# Mutations in a minibinder against the inhibitor of trypsin and Hageman factor

The target was the inhibitor of trypsin and Hageman factor from Lamiales, or possibly one domain of it.

Target sequence: MLIYFLSTCINICTLTGKKYKSEWPELVGLPGPQCKATIERDNPTVVVVLVPPPGWIDRDFCCNRVYVFLDDGGLCLFAPKLG

Starting binder sequence: PPDLSPEEEREVLREILRKMYDALASGNVSDEDQEEIQDLVNKDYGPDVEIIYDPDAEEPEFDVEVPGDSRRARRIRRALRRYIRALRMALRYQ

This is the structural model for those sequences.
Amino acid sequence: MLIYFLSTCINICTLTGKKYKSEWPELVGLPGPQCKATIERDNPTVVVVLVPPPGWIDRDFCCNRVYVFLDDGGLCLFAPKLG
Amino acid sequence: PPDLSPEEEREVLREILRKMYDALASGNVSDEDQEEIQDLVNKDYGPDVEIIYDPDAEEPEFDVEVPGDSRRARRIRRALRRYIRALRMALRYQ
Repeated sequence: MLIYFLSTCINICTLTGKKYKSEWPELVGLPGPQCKATIERDNPTVVVVLVPPPGWIDRDFCCNRVYVFLDDGGLCLFAPKLG
Repeated sequence: PPDLSPEEEREVLREILRKMYDALASGNVSDEDQEEIQDLVNKDYGPDVEIIYDPDAEEPEFDVEVPGDSRRARRIRRALRRYIRALRMALRYQ
């Protein structure tokens, strides 16, 4: 906890030992904003990033970030998951 | 040519990509998987679009081939490769 709790990326699941939901197969085909709201409600330790095609993501690695990959219509392509 | 609505086309695309994802994640892309994926691609993009898979490649992955260098051929290759790239990123970083 003391080292970098203010950094943009931490592995909160490792820090707390708590087991939050980490996979959302039921969200495939749903709109990105709905996916984000649901994921953040189910797991308060993560930040959700919506990723449109072609799937550009940040180059940094972040244990507490969940990507939601979208099609051109803004619907979820792949089951979102942490980690 | 298939006459799907934009939403129907995206639904078929999501199914194509889901089947590709599941096959690659399993570590064993069967001939049946490839045939199903090919059929869906032909439904959405036409009979001349071929999905390529080499199981002997060092990192096996799907690619797409469309005959010729027409504007249509380049557009289809670009569109499908965009989603195949997204698929690769999801497999690697999710």

Nothing here was measured experimentally: all structures and binding effects are computational predictions.

## 1. D31E and A79M

The first mutant combined D31E in the binder's second helix with A79M in its third. Neither original residue made steady contact with the target. With both mutations, the binder likely ranked above the starting design, and it became the best design so far.

The new side chains also stayed clear of the target, and the binder's R14 stopped touching target G29. These contacts do not explain the gain. Glutamate favors a helix more than aspartate does, so an effect on the binder's own fold is conceivable, but neither mutation can be credited separately.

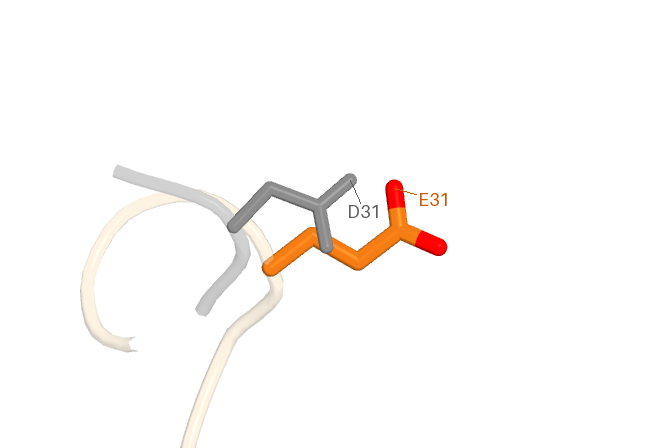
D31E is shown with the old side chain in gray and the new one in orange; target residues, blue in these close-ups, are too distant to appear. Throughout, dashed lines are the polar contacts of just the one model drawn; the text follows the consensus of the predictions, so the two can differ.

## 2. Q94D

The binder's last residue, Q94, lay against target F69 and K81 and formed a hydrogen bond to the backbone of target A79. Q94D was predicted to make binding much worse and was not kept.

Aspartate formed a salt bridge with K81 but lost both F69 and the backbone bond, while the binder's Y93 came away from target R59. The shorter side chain cannot donate a hydrogen bond as glutamine does, and an ion pair at the end of the chain apparently made poor compensation.

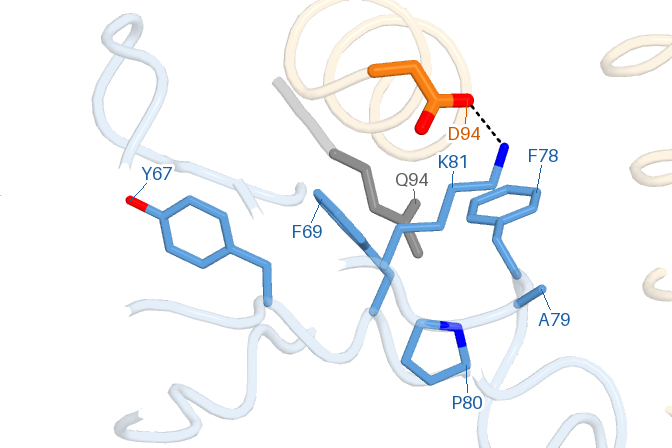
Q94D is shown with target Y67, F69, F78, A79, P80 and K81.

## 3. R10S

R10, in the binder's first helix, rested on the target loop formed by D71, D72 and G73. The R10S mutant was modelled as engaging the target far less strongly than the best design so far, and it was set aside.

The mutant could not be placed reliably on the target, leaving its contacts unknown. Serine has neither the reach nor the positive charge of arginine, and both probably mattered beside this acidic loop.

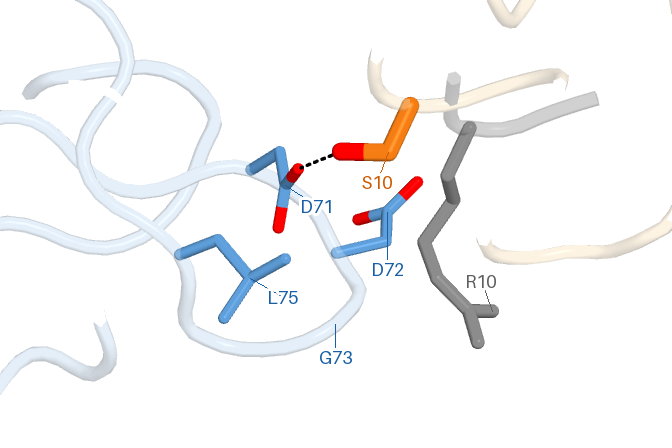
R10S is shown with target D71, D72, G73 and L75.

## 4. R82M

In the binder's third helix, R82 ran along target P53 and P54 and formed a salt bridge with target D72. With R82M, the binder likely ranked far below the best design so far, which remained in place.

Methionine preserved the contact with the prolines but could not form the salt bridge. The binder's Y83 also lost its hydrogen bond to the D72 side chain, and its R85 left target W56. Binder A86 gained contact with target F69 but lost its backbone hydrogen bond with P54. The charged tip of arginine therefore seemed to organize several neighboring interactions, a role that a nonpolar chain could not fill.

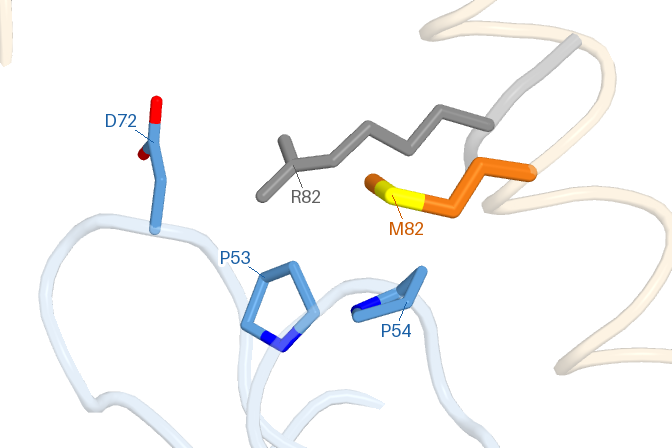
R82M is shown with target P53, P54 and D72.

## 5. A86G

One turn further along the binder's third helix, A86 made a backbone-to-backbone hydrogen bond with target P54. The computed effect of A86G was much poorer binding, and alanine was retained.

No dependable arrangement of the complex emerged. Glycine has the backbone atoms needed for the same bond, so the likelier cause was its flexibility, which tends to destabilize a helix. Removing the methyl group may also have left a gap against the target.

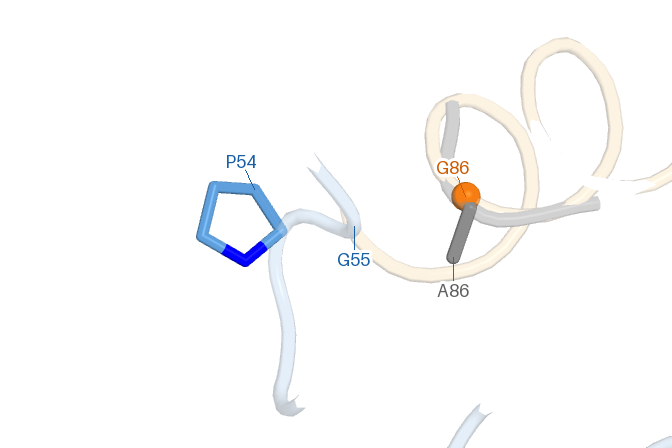
A86G is shown with target P54 and G55.

## 6. L17I and R82H

This mutant changed L17, which touched target F78 from the binder's first helix, together with R82, the binder's link to target P53, P54 and D72. It was expected to engage the target far less strongly than the best design so far, and neither mutation was kept.

Its position on the target was uncertain. Histidine is shorter than arginine and mostly uncharged at neutral pH, so loss of the D72 salt bridge was a plausible cause, as with R82M. The effect of L17I could not be separated out.

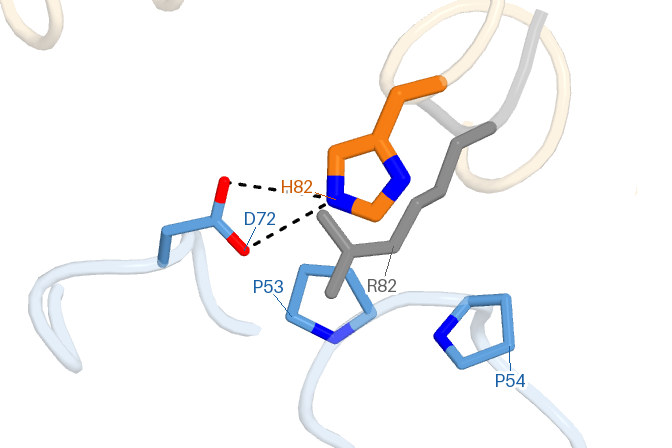
R82H is shown with target P53, P54 and D72.

## 7. Y83D

Y83, in the binder's third helix, lay against target P53, D71 and L77 and formed hydrogen bonds with both the backbone and the side chain of D72. With Y83D, the binder likely fell well below the best design so far, and the mutation was dropped.

The modelling gave no trustworthy bound structure. Tyrosine offers a broad ring for nonpolar neighbors and a hydroxyl for polar ones. Aspartate removed both and brought a negative charge toward the target's D71 and D72, probably adding repulsion to the loss of fit.

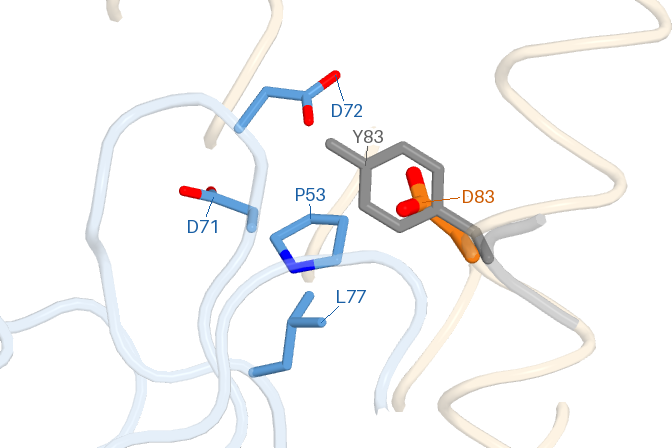
Y83D is shown with target P53, D71, D72 and L77.

## 8. Y93A

Near the end of the same helix, the binder's Y93 contacted target I57 and R59, with a hydrogen bond to the latter. Y93A was predicted to weaken binding greatly and was not carried forward.

Here too the binder found no well-defined position. A methyl group could neither cover I57 as the ring had nor supply a polar tip, which suggested that the tyrosine helped to anchor this end of the helix.

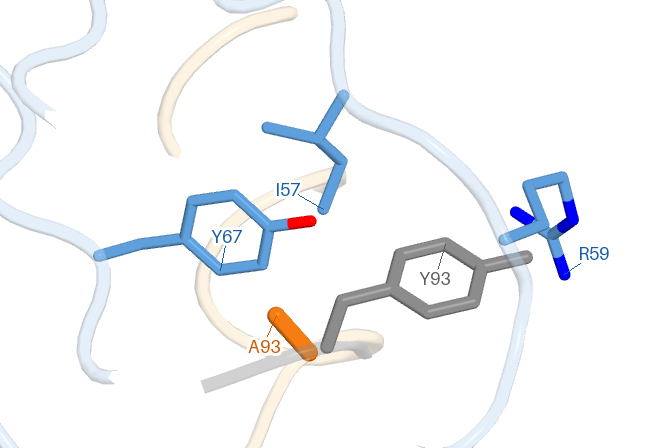
Y93A is shown with target I57, R59 and Y67.

## 9. L17T

This time the binder's L17, which leaned on target F78 from the first helix, was changed alone. The L17T mutant was computed to engage the target more strongly than its parent, and it became the best design so far.

Threonine only grazed target L77 and F78, while the binder's Y83 gained close contact with target D72. The gain was thus hard to trace to any contact of threonine itself. Leucine's particular shape may have fitted imperfectly, and replacing it may have let neighboring residues settle.

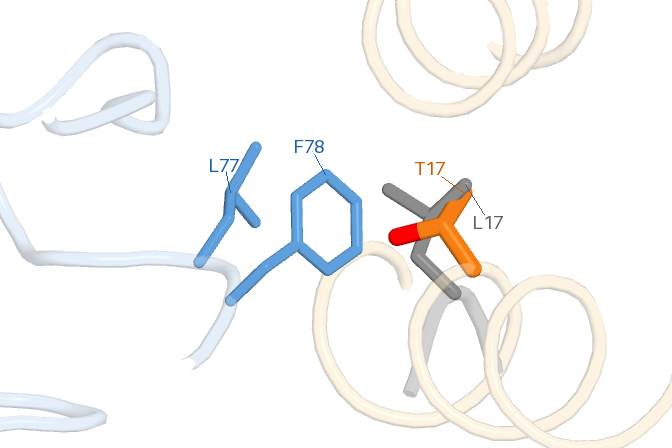
L17T is shown with target L77 and F78.

## 10. A86L

A86L placed a large side chain where the binder's third helix met target P54 through a backbone hydrogen bond. With A86L, the binder likely ranked alongside the best design so far, so the mutation was not adopted.

Leucine lay against target P53 and P54, but the backbone bond disappeared and the binder's R82 lost contact with P54. There was evidently room for a larger residue, although its new contacts appeared merely to replace the old ones.

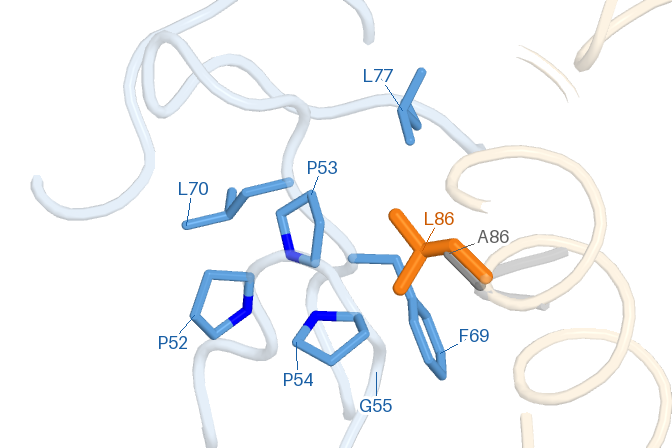
A86L is shown with target P52, P53, P54, G55, F69, L70 and L77.

## 11. Y21V

Y21, in the binder's first helix, sat against the ring of target F78. The prediction for Y21V was weaker binding, and tyrosine stayed.

Valine still reached F78, and the binder's T17 now lay against it too. However, the binder lost the hydrogen bond from R18 to the backbone of target L77, as well as the backbone bond between its A86 and target P54. The broad aromatic side chain may have held the helices at a spacing that the small, branched valine could not maintain.

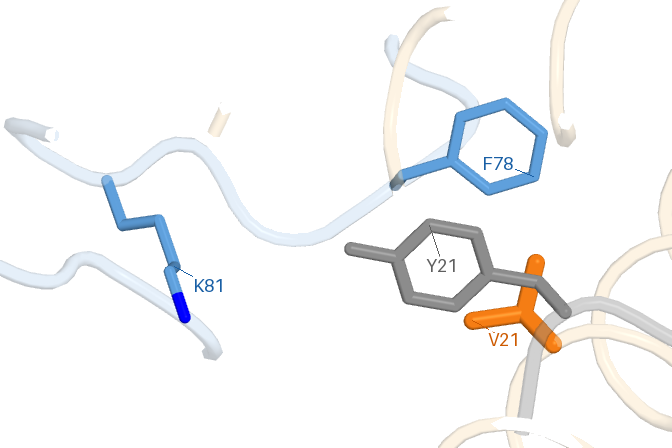
Y21V is shown with target F78 and K81.

## 12. R14Y

From the first helix, the binder's R14 touched target D71 and L77 and formed a salt bridge with D71. The R14Y mutant was modelled as engaging the target less strongly than the best design so far and was discarded.

Tyrosine kept both neighbors and added a hydrogen bond to the backbone of target G29. The binder's R10 took over the salt bridge with D71 and its T17 met target F78, while its Q94 lost the bond to the backbone of target A79. Despite these adjustments, the acidic loop seemed better served by a positive charge at both binder positions 10 and 14.

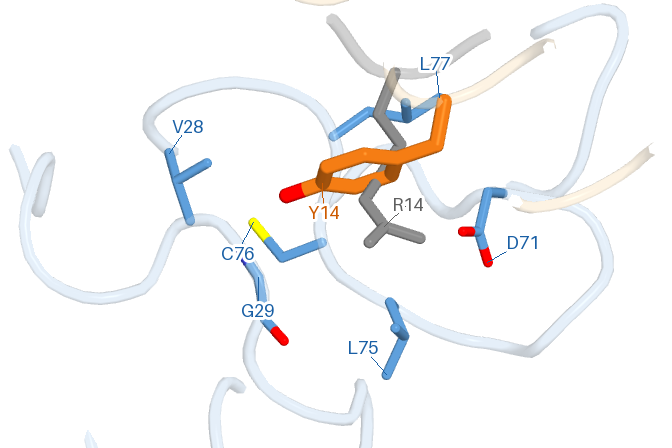
R14Y is shown with target V28, G29, D71, L75, C76 and L77.

## 13. R82Q

Besides lying along target P53 and P54 and pairing with D72, the binder's R82 now formed a hydrogen bond to the P53 backbone. With R82Q, the binder likely ranked far below the best design so far, and arginine was kept.

No credible bound arrangement was found. Glutamine can donate hydrogen bonds, but it is shorter and neutral. Together with the methionine and histidine mutants, this suggested that the site needed length and positive charge in the same side chain.

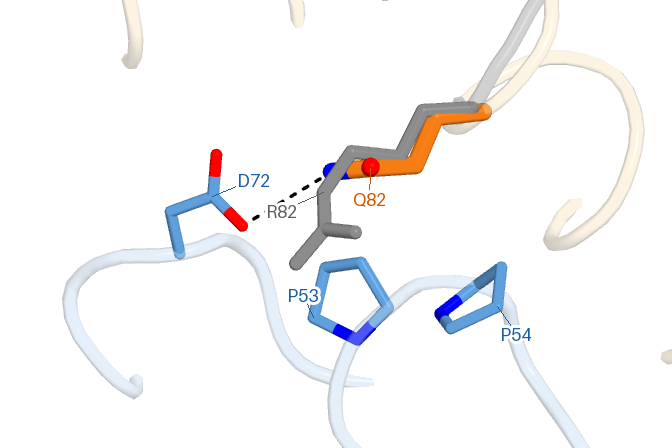
R82Q is shown with target P53, P54 and D72.

## 14. R10A and Q94V

These mutations lay at opposite ends of the interface. The binder's R10 touched target D71, D72 and G73, and its Q94 touched target F69 and K81 while bonding to the A79 backbone. Together, R10A and Q94V were predicted to make binding much worse, and both were dropped.

Alanine stayed beside D71 and D72 but lost G73, and valine kept only K81. The binder's Y93 gained contact with target G83, while its R18 lost the bond to the L77 backbone. Both positions had been sensitive when changed alone, so either shortened side chain could have been responsible.

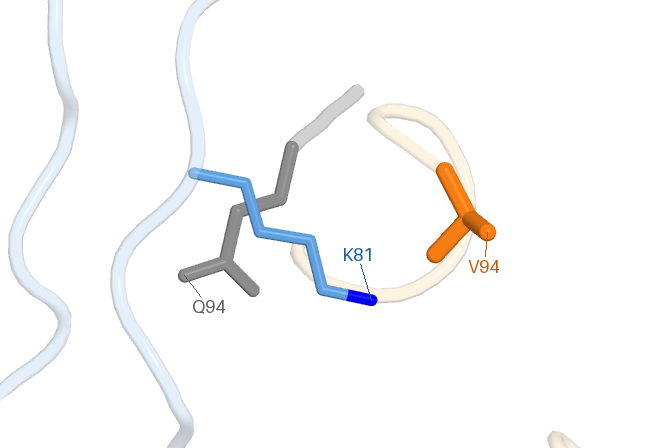
Q94V is shown with target K81, the old binder having been laid onto the new pose.

## 15. R10K

R10K retained a positive charge where the binder's first helix met target D71, D72 and G73. The mutant was expected to engage the target less strongly than the best design so far and was not kept.

Lysine reached D72 and G73 but not D71, and the binder's R18 again lost its bond to the backbone of target L77. The predicted penalty was milder than for serine, suggesting that length and charge recovered part of arginine's contribution. Its broad, flat guanidinium group probably supplied the rest.

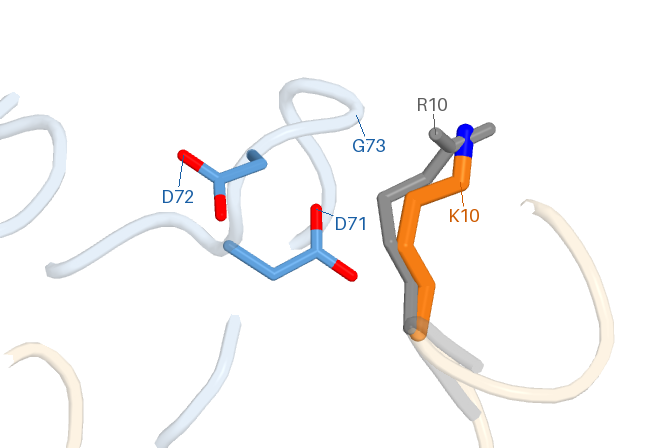
R10K is shown with target D71, D72 and G73.

## 16. A86S

A86S added a hydroxyl to the alanine of the binder's third helix whose backbone bonded to target P54. With A86S, the binder likely ranked above its parent, and this mutant became the best design so far.

In place of the bond to P54, serine formed a hydrogen bond to the backbone of target G55, and the neighboring binder residue R85 gained one to G55 as well. Serine probably suited this loop because it satisfied a backbone polar group, which leucine's side chain could not do, without making the helix as flexible as glycine would.

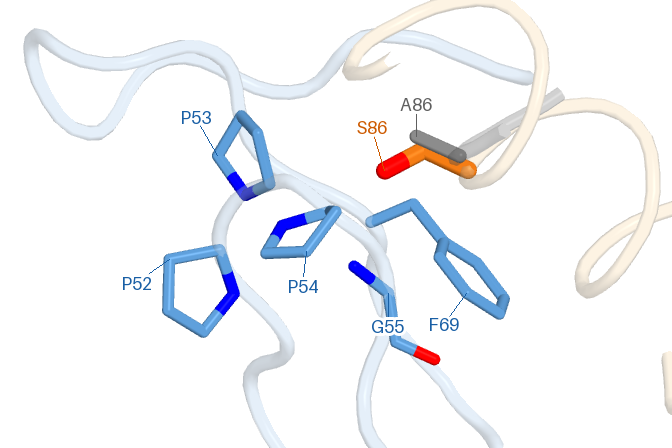
A86S is shown with target P52, P53, P54, G55 and F69.

## 17. T17M

T17, in the binder's first helix, only brushed target L77 and F78. T17M made no clear difference to predicted binding, and threonine was retained.

Methionine restored a definite contact with F78. The binder's R14 gained target L75 and its S86 made a backbone bond with target P54, but its R18 lost F78. These changes may have cancelled out. Because a long, flexible residue did as well as threonine, small size alone was unlikely to explain the earlier gain over leucine.

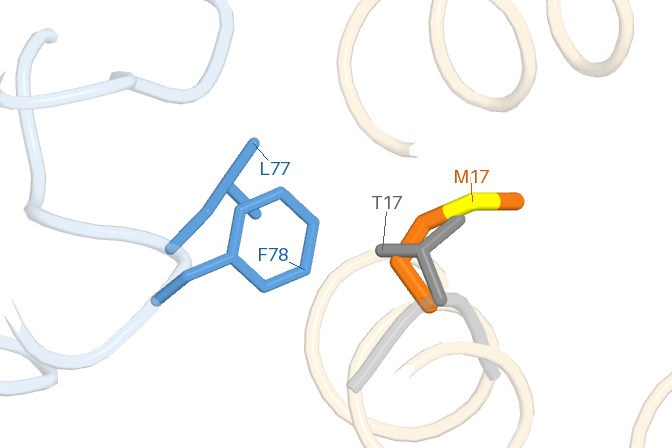
T17M is shown with target L77 and F78.

## 18. E11R

E11 lay next to R10 in the binder's first helix but had no lasting contact with the target. The E11R mutant was computed to engage the target about as strongly as the best design so far, and it was not adopted.

Arginine made no steady contact either. Positive charge apparently helped only where a side chain actually reached the acidic loop.

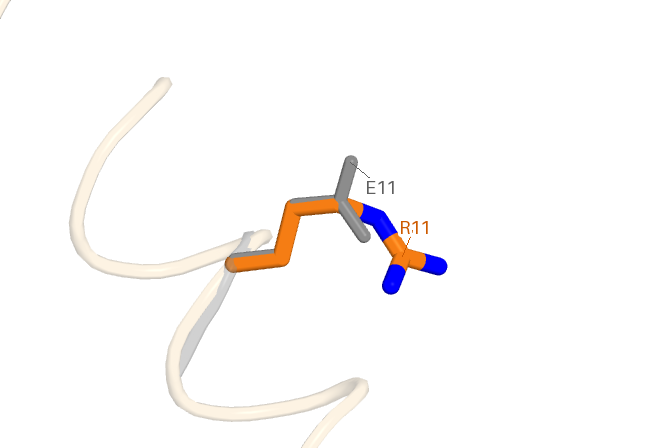
E11R is shown with no target residue near enough to be drawn.

## What the predictions favor against this target

The best design overall was the mutant from trial 16, carrying L17T, D31E, A79M and A86S. It was predicted to bind far better than the starting design, with a confidently modelled interface.

Final binder sequence: PPDLSPEEEREVLREITRKMYDALASGNVSEEDQEEIQDLVNKDYGPDVEIIYDPDAEEPEFDVEVPGDSRRARRIRRMLRRYIRSLRMALRYQ

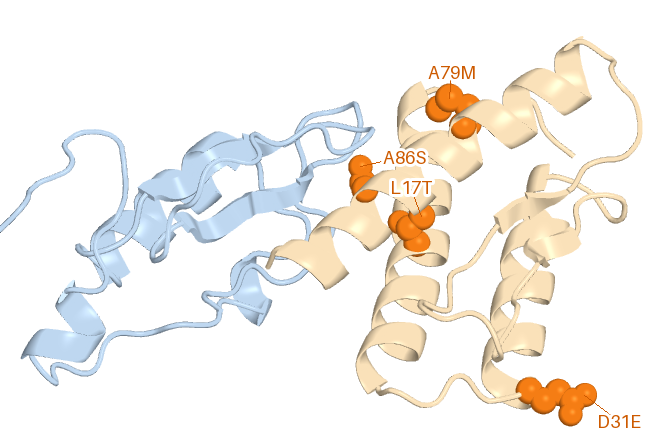
The final complex is shown with the target in pale blue, the binder in pale orange and the side chains that differ from the start as orange spheres.

Around the target's acidic D71 and D72, the predictions favored arginine at binder positions 10, 14 and 82, with R14 pairing with D71 and R82 with D72. They also favored tyrosine at binder position 83, its ring against target P53 and L77 and its hydroxyl toward D72. Along the target's P54 and G55 backbone, the preferred residue at binder position 86 was serine, a small hydrogen bonding partner working beside R85.

On the target's nonpolar surface, the models favored the binder's aromatic Y21 against F78 and Y93 against I57, with Q94 reaching F69, K81 and the nearby backbone. The binder's R18, L87, M89 and A90 also covered F78 or F69, although they were never varied. Binder position 17 accepted threonine or methionine.

The predictions argued against shortening or neutralizing the arginines at binder positions 10, 14 and 82, trimming the tyrosines or the terminal glutamine, placing an acid at position 83, or putting glycine at position 86. A new salt bridge or hydrogen bond was not enough when it came at the cost of the interactions already holding the helices against the target.